# Editing a minibinder against a DivIVA family protein

The target is a DivIVA family protein from Fictibacillus.

Target sequence: MKYFTVEEANQLIPVISKELEELQALQRSFAQFYDELERVKKSDNPPDDHFFQLESNLDLMEHEAQARIQAIHSLGVELKDIYDGLVDFPAIIDDEEVLLTWRQGEPTVVYYYPSHEYEAKSRALWN

Starting binder sequence: SRRRLEEAQALFDELNDMVFEAVASDDVGEEMQRFLRRIVEGIQELFARVDRLEAEDPDSPEIEYLLRVAARLQMYFILNAAGKLQ

Predicted starting complex, target first:
Amino acid sequence: MKYFTVEEANQLIPVISKELEELQALQRSFAQFYDELERVKKSDNPPDDHFFQLESNLDLMEHEAQARIQAIHSLGVELKDIYDGLVDFPAIIDDEEVLLTWRQGEPTVVYYYPSHEYEAKSRALWN
Amino acid sequence: SRRRLEEAQALFDELNDMVFEAVASDDVGEEMQRFLRRIVEGIQELFARVDRLEAEDPDSPEIEYLLRVAARLQMYFILNAAGKLQ
């Protein structure tokens, strides 16, 4: 497992931010397909040209999504939530294993929390 | 197509295990758990239909179509669950 310093994590933010934006665009495309599928099932109407056009575009998007997720994971970074834009960097602070948490829109990592408290409180890196 | 079906089922089994882990752990909120479970249920329905078609008409072109729809739902699950279950 790779452990990041705060500086190392901050240096990756521009790359991670771009990958995250691309994954969010892909997520919206898959969400649109899911919504169309549910609409078709409820209405008993047959699928129309819009549905098939949307479906045909998804083959390339599946490959792209897999590649982008793998690229982020290969850096040792954890995607916590693509939709909400949350990313974690494994780190060690004061001999404790923690997760440095970056939220999309923040210029730097601001929070961390102990790895065993995944759903628990965040601690600010600043006073 | 038999190979594609086997690959799709292997990925489904992995996703189903991920849902069970999420339910057993409190790492994922209740609304997200219900949402992810709903997607898995949709995939289960598609595979059940494939199983019936393979018993009745294994050469049906609908089988390949349903497997593609299942793959779409599997990717949608991954995109919503990324990092939360691993």
């Amino acid at each position: 497992m790779k452990y990041f310093t705060v500086e190392e994590a901050n240096q990756l933010i521009p790359v991670i931010s771009k990958e995250l934006e691309e994954l969010q665009a892909l997520q919206r495309s898959f969400a649109q397909f899911y919504d169309e599928l549910e609409r078709v099932k409820k209405s008993d109407n047959p699928p129309d040209d819009h549905f098939f056009q949307l479906e045909s575009n998804l083959d390339l998007m599946e490959h792209e999504a897999q590649a982008r997720i793998q690229a982020i994971h290969s850096l040792g970074v954890e995607l916590k939530d693509i939709y909400d834009g949350l990313v974690d960097f494994p780190a060690i602070i004061d001999d404790e294993e923690v997760l440095l948490t970056w939220r999309q829109g923040e210029p730097t990592v601001v929070y961390y929390y102990p790895s065993h408290e995944y759903e628990a409180k965040s601690r600010a890196l600043w006073n | 197509s038999r190979r594609r079906l086997e690959e799709a089922q292997a990925l489904f089994d992995e996703l189903n295990d991920m849902v069970f882990e999420a339910v057993a752990s409190d790492d994922v909120g209740e609304e997200m758990q219900r949402f992810l479970r709903r997607i898995v249920e949709g995939i289960q329905e598609l595979f059940a239909r494939v199983d019936r078609l393979e018993a009745e008409d294994p050469d049906s072109p609908e089988i390949e179509y349903l497997l593609r729809v299942a793959a779409r739902l599997q990717m949608y699950f991954i995109l919503n669950a990324a990092g939360k279950l691993q």

All structures and outcomes here are computed predictions, plausible but untested by experiment.

## 1. Position 79

What does methionine in place of Leu79 do in the binder's third helix? The modelled interaction gets weaker. Leucine rests against the target's Gln27 and Phe30, with a backbone hydrogen bond to Gln27, whereas the variant cannot be placed reliably. Methionine is also hydrophobic, so leucine's branched shape may matter. The starting sequence remains the working design.

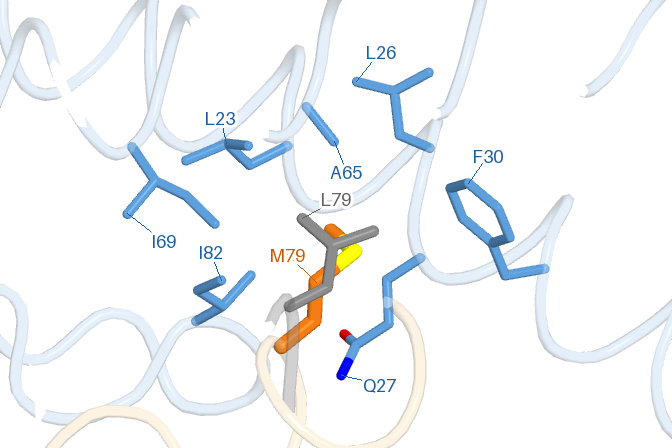
Methionine (orange) in place of Leu79 (gray), with target residues in blue, including Gln27, Phe30 and Ile82. Here and below, any dashes link polar atoms that lie close in one sampled model; the text counts only contacts that most of the models share.

## 2. Position 60

How about aspartate in place of Ser60, in a binder loop? The score is essentially unmoved, and the edit is dropped. Neither residue keeps contact with the target, which probably explains the indifference despite some contact changes elsewhere.

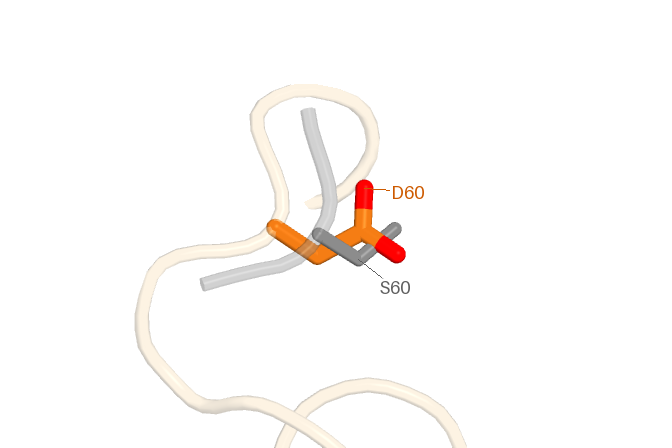
Aspartate in place of Ser60, with no target residue near enough to show.

## 3. Position 35

What follows from leucine in place of Phe35, in the binder's second helix? The modelled interaction gets much stronger. Phenylalanine has no lasting target contact, but leucine lies against the target's Tyr34, perhaps because its smaller side chain fits better beside that ring. Elsewhere, the target's Glu55 gains contact with binder Tyr65 and loses its salt bridge to binder Arg68. This variant becomes the working design.

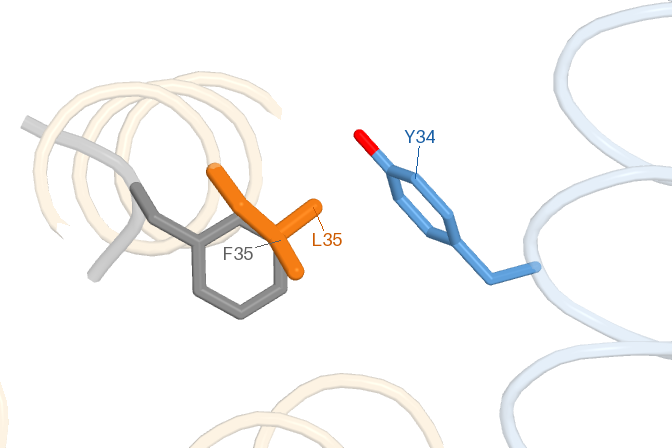
Leucine in place of Phe35, beside the target's Tyr34.

## 4. Position 74

Does glutamate in place of Gln74, in the binder's third helix, change anything? It is inferior by the score and is set aside. Neither side chain steadily touches the target, although binder Arg72 loses contact with target Phe30. The contacts offer no clear explanation.

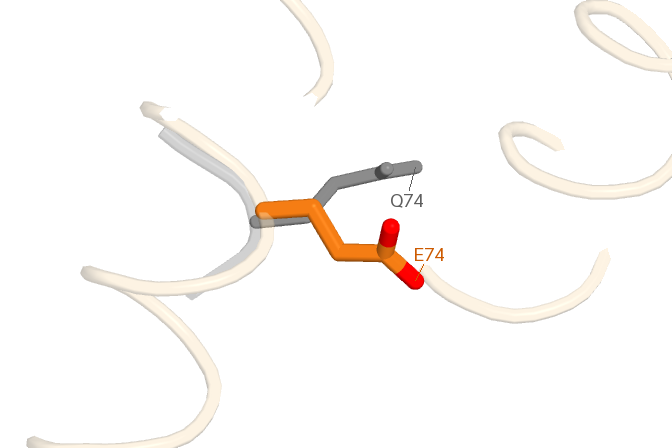
Glutamate in place of Gln74, with no target residue close enough to draw.

## 5. Position 45

And valine in place of Glu45, in the binder's second helix? The modelled interaction becomes much weaker, so glutamate stays. Its carboxylate forms a salt bridge with the target's Lys41, while short, uncharged valine finds no steady partner. Losing that charge pair is a likely cause.

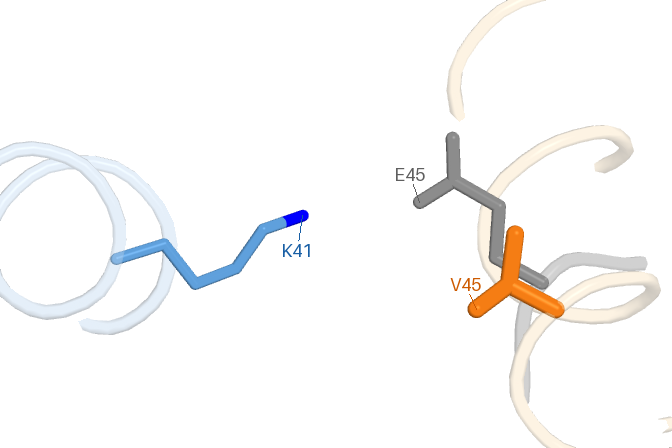
Valine in place of Glu45, near the target's Lys41.

## 6. Position 71

How does the binder fare with arginine in place of Ala71, in its third helix? This variant is far inferior by the score and is discarded. Alanine only grazes the target's Glu62. Arginine could in principle pair with that acid, yet no dependable binding arrangement emerges, suggesting too little room for it.

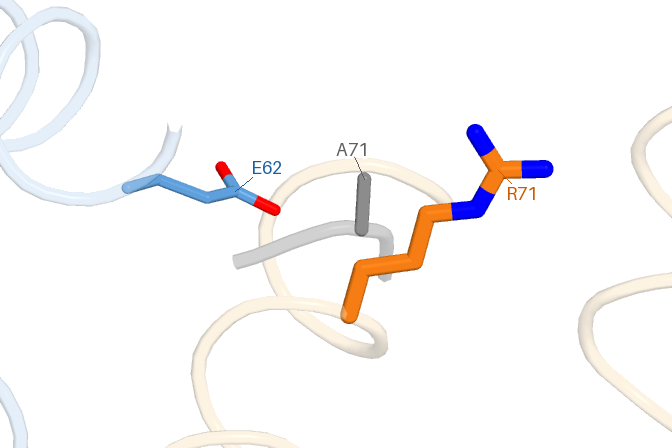
Arginine in place of Ala71, next to the target's Glu62.

## 7. Position 65

What would arginine in place of Tyr65 do, earlier in the same helix? It weakens the modelled interaction, and tyrosine is retained. Tyrosine both leans on the target's Glu55 and hydrogen-bonds to it. Arginine holds no target contact despite its complementary charge, so the rigid ring may be better at positioning a polar group here.

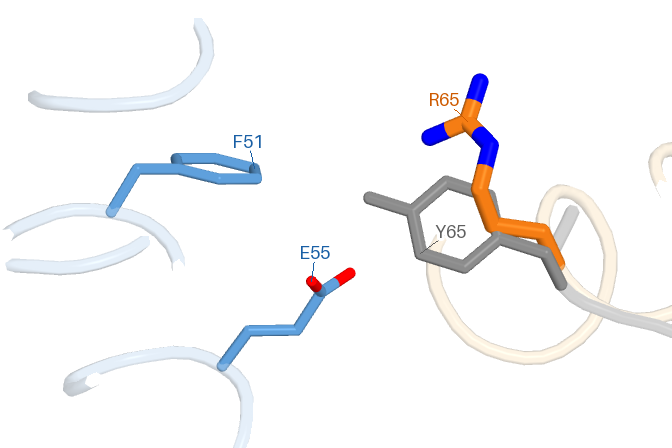
Arginine in place of Tyr65, with the target's Phe51 and Glu55.

## 8. Position 35

What happens with alanine in place of the binder's Leu35? The modelled interaction gets far weaker, so leucine stays. Leucine reaches from the second helix to the target's Tyr34, but with alanine the binder's placement becomes uncertain. A methyl group is probably too short to span the gap.

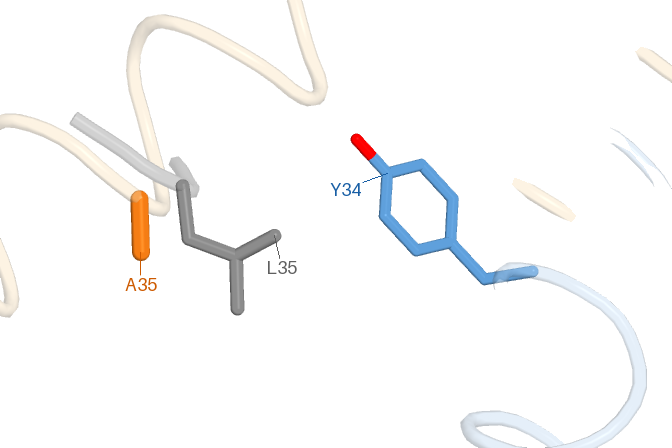
Alanine in place of Leu35, with the target's Tyr34.

## 9. Position 76

How does phenylalanine in place of Tyr76, in the binder's third helix, compare? By the score it is far inferior, and it is not kept. Both rings lie against the target's Phe30, Ala31 and Tyr34, but the binder shifts position. The hydroxyl may help set its orientation, though these contacts do not show how.

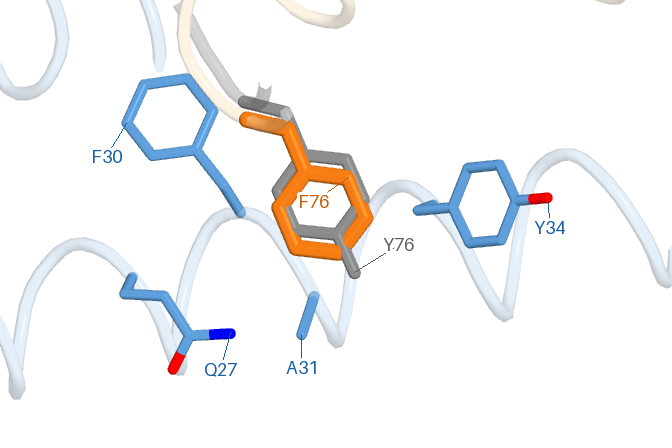
Phenylalanine in place of Tyr76, among the target's Gln27, Phe30, Ala31 and Tyr34.

## 10. Position 35

What about glutamine in place of the binder's Leu35? The result is a much weaker modelled interaction, and leucine is kept. Where leucine meets the target's Tyr34, glutamine leaves the complex without a well-defined arrangement. The two are similar in size, so this spot appears to need hydrophobic character as well as reach.

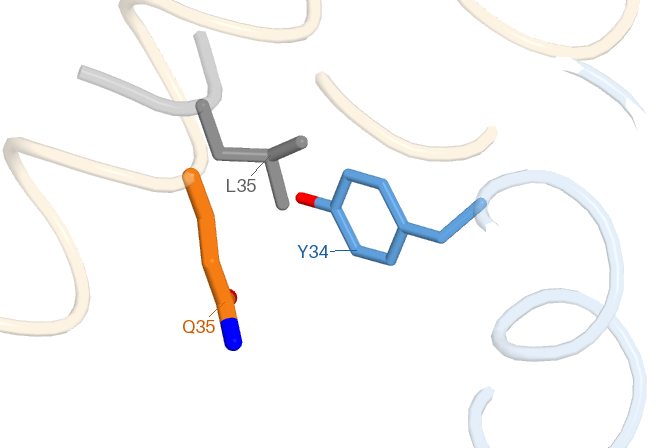
Glutamine in place of Leu35, near the target's Tyr34.

## 11. Position 39

Does valine in place of Ile39, in the binder's second helix, matter? It makes the modelled interaction much weaker and is rejected. Valine touches the target's Tyr34 just as isoleucine does, but binder Leu35, a helical turn away, loses its contact with that ring. The larger isoleucine may support both contacts.

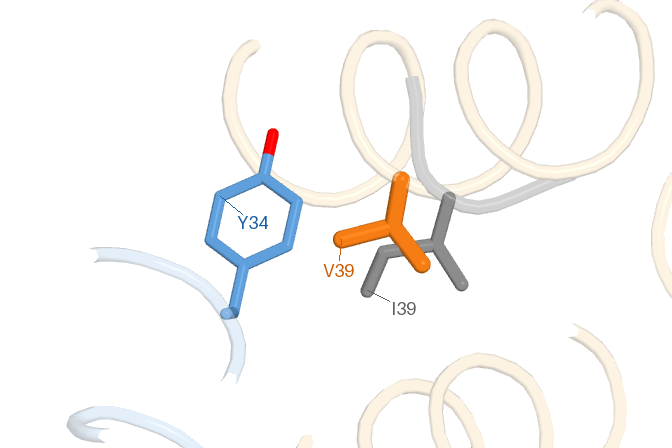
Valine in place of Ile39, beside the target's Tyr34.

## 12. Position 72

What comes of phenylalanine in place of Arg72, in the binder's third helix? The variant is far inferior by the score, so arginine remains. Arginine lies along the target's Phe30, Phe33 and Leu58 and forms salt bridges with Glu55 and Asp59. With phenylalanine, no trustworthy placement is found. A rigid, nonpolar ring presumably suits this partly acidic surface poorly.

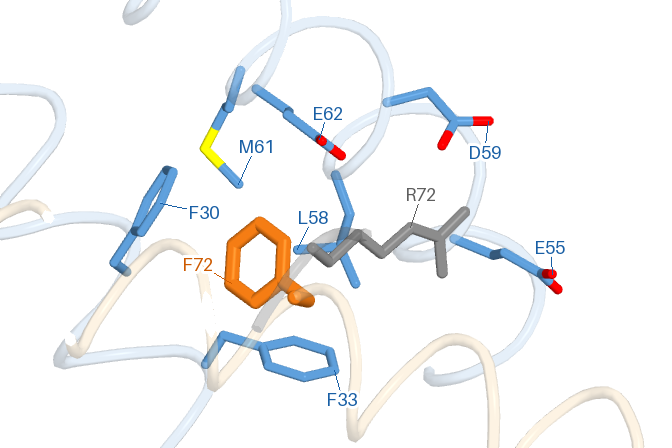
Phenylalanine in place of Arg72, with target residues including Phe30, Glu55, Leu58 and Asp59.

## 13. Position 76

And isoleucine in place of the binder's Tyr76? The modelled interaction gets much weaker, and the edit is dropped. Tyrosine covers the target's Phe30, Ala31 and Tyr34, while the isoleucine variant has no settled position. Isoleucine lacks both ring and hydroxyl; together with the phenylalanine result, this suggests that hydrophobicity alone is insufficient.

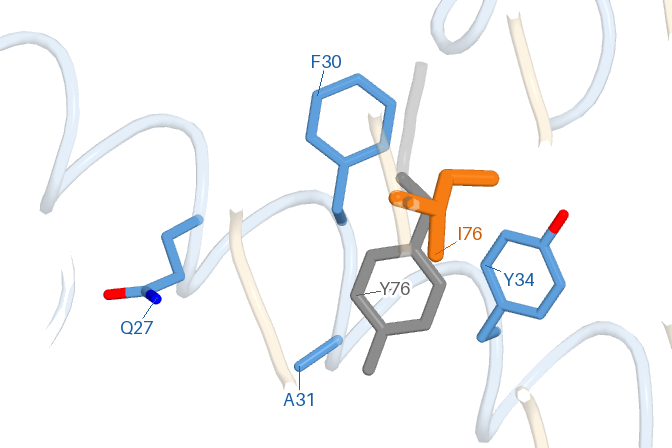
Isoleucine in place of Tyr76, with the target's Gln27, Phe30, Ala31 and Tyr34.

## 14. Position 27

What does leucine in place of Asp27 do, in a binder loop? It is far superior by the score and joins Leu35 in the working design. Aspartate forms a salt bridge with the target's Lys80, whereas leucine has no steady target contact.

The binder, however, repositions. In its first helix, Asn16 now hydrogen-bonds to the target's Tyr34 and Glu38, and Phe20 settles against Tyr34. In its second helix, Leu35 and Ile39 leave that tyrosine, and Glu45 parts from target Lys41. The benefit therefore seems indirect: releasing the loop may permit a better overall fit.

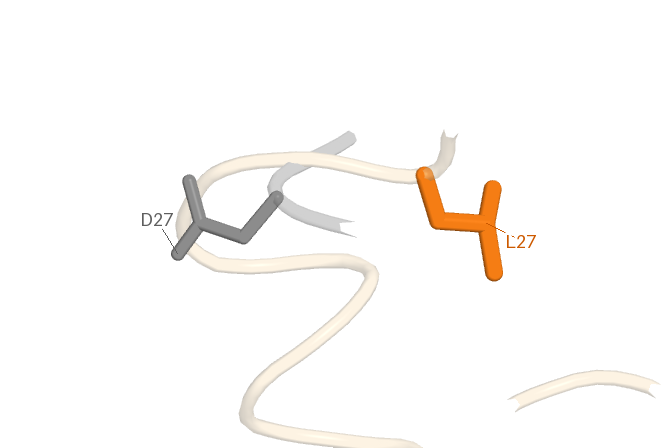
Leucine in place of Asp27, with the old binder overlaid on the new pose and no target residue near enough to show.

## 15. Position 79

How does histidine in place of the binder's Leu79 turn out? The modelled interaction is far weaker, so leucine stays. Leucine now nestles among the target's Gln27, Phe30 and Ile82, and the histidine variant cannot be positioned with confidence. A polar ring probably fits this largely hydrophobic site badly.

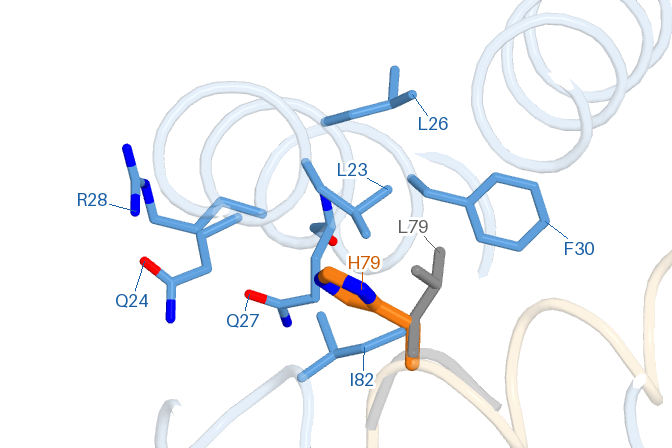
Histidine in place of Leu79, overlaid on the earlier design's pose, with target residues including Gln27, Phe30 and Ile82.

## 16. Position 72

What is the effect of glutamine in place of the binder's Arg72? The two are about level by the score, and the working design keeps arginine. Arginine contacts the target's Tyr34, Leu37 and Leu58 and forms salt bridges with Glu55 and Asp59; glutamine rests on target Leu58 and Glu62. In this arrangement a flexible, polar side chain seems sufficient, even uncharged.

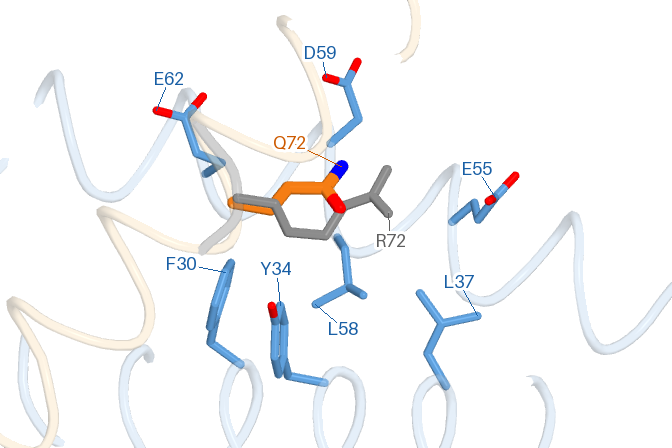
Glutamine in place of Arg72, with target residues including Glu55, Leu58, Asp59 and Glu62.

## 17. Position 74

Where does aspartate in place of the binder's Gln74 lead? The modelled interaction hardly changes, and the edit is not adopted. Glutamine now hydrogen-bonds to the backbone of target Leu125, while aspartate makes no lasting contact, so that bond apparently contributes little.

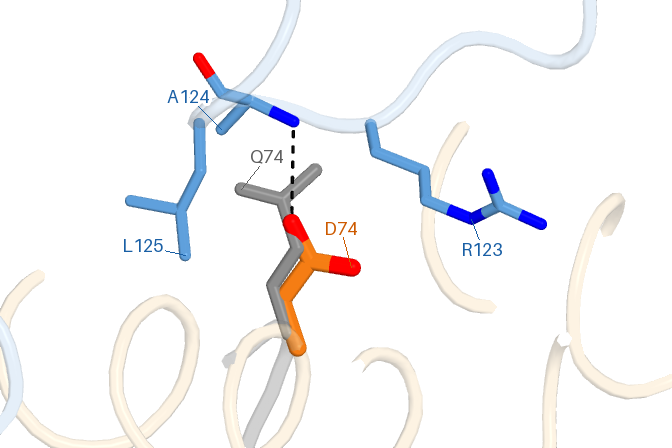
Aspartate in place of Gln74, near the target's Arg123, Ala124 and Leu125.

## 18. Position 83

What about histidine in place of Gly83, late in the binder's third helix? The score stays much the same, and glycine is retained. Glycine skims the target's Lys80, Asp81 and Lys121, whereas histidine lies against target Tyr83. That gain may be offset as binder Arg72 leaves target Tyr34 and Leu37, and binder Leu85 stops resting on target Lys121.

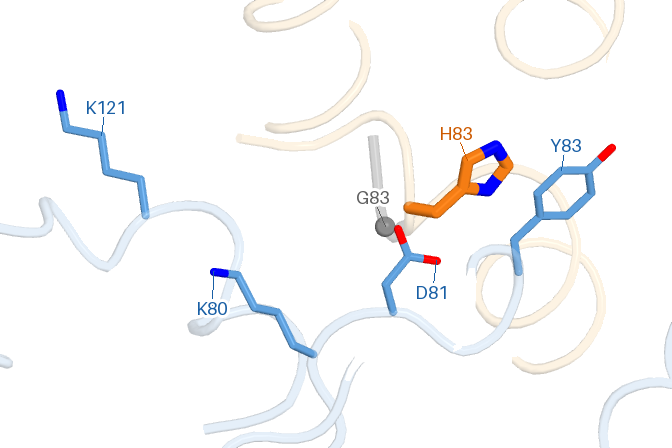
Histidine in place of Gly83, with the target's Lys80, Asp81, Tyr83 and Lys121.

## What the target wants

The best design overall carries leucine in place of Phe35 and leucine in place of Asp27. It is far superior to the start by the score, and its interface is confidently predicted.

Final binder sequence: SRRRLEEAQALFDELNDMVFEAVASDLVGEEMQRLLRRIVEGIQELFARVDRLEAEDPDSPEIEYLLRVAARLQMYFILNAAGKLQ

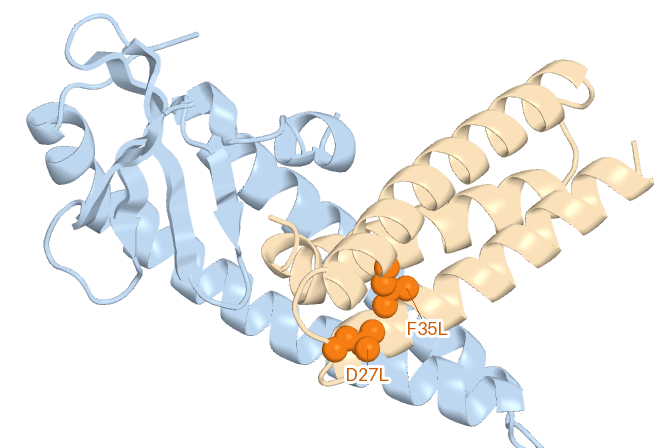
The final complex, with the target pale blue, the binder pale orange, and the edited Leu27 and Leu35 side chains as orange spheres.

The predictions favor an interface carried by the binder's third helix, with Met75, Tyr76 and Leu79 gathered around target Phe30. Position 79 prefers leucine to methionine or histidine. Position 76 prefers tyrosine, which in the final complex also hydrogen-bonds to target Asp35, to phenylalanine or isoleucine. Facing the target's acidic Glu55, Asp59 and Glu62, the predictions favor tyrosine at 65, small alanine at 71 and a flexible polar residue at 72. They disfavor arginine at 65 or 71 and phenylalanine at 72.

The target's Tyr34 appears to want hydrophobic partners: binder Leu35 and Ile39 in the earlier arrangement, and Phe20, beside hydrogen-bonding Asn16, in the final one. In the earlier arrangement, shortening 35 or 39, making 35 polar, or placing valine at 45 or glutamate at 74 is disfavored. At binder loop position 27, the predictions favor leucine over aspartate, even at the cost of a salt bridge.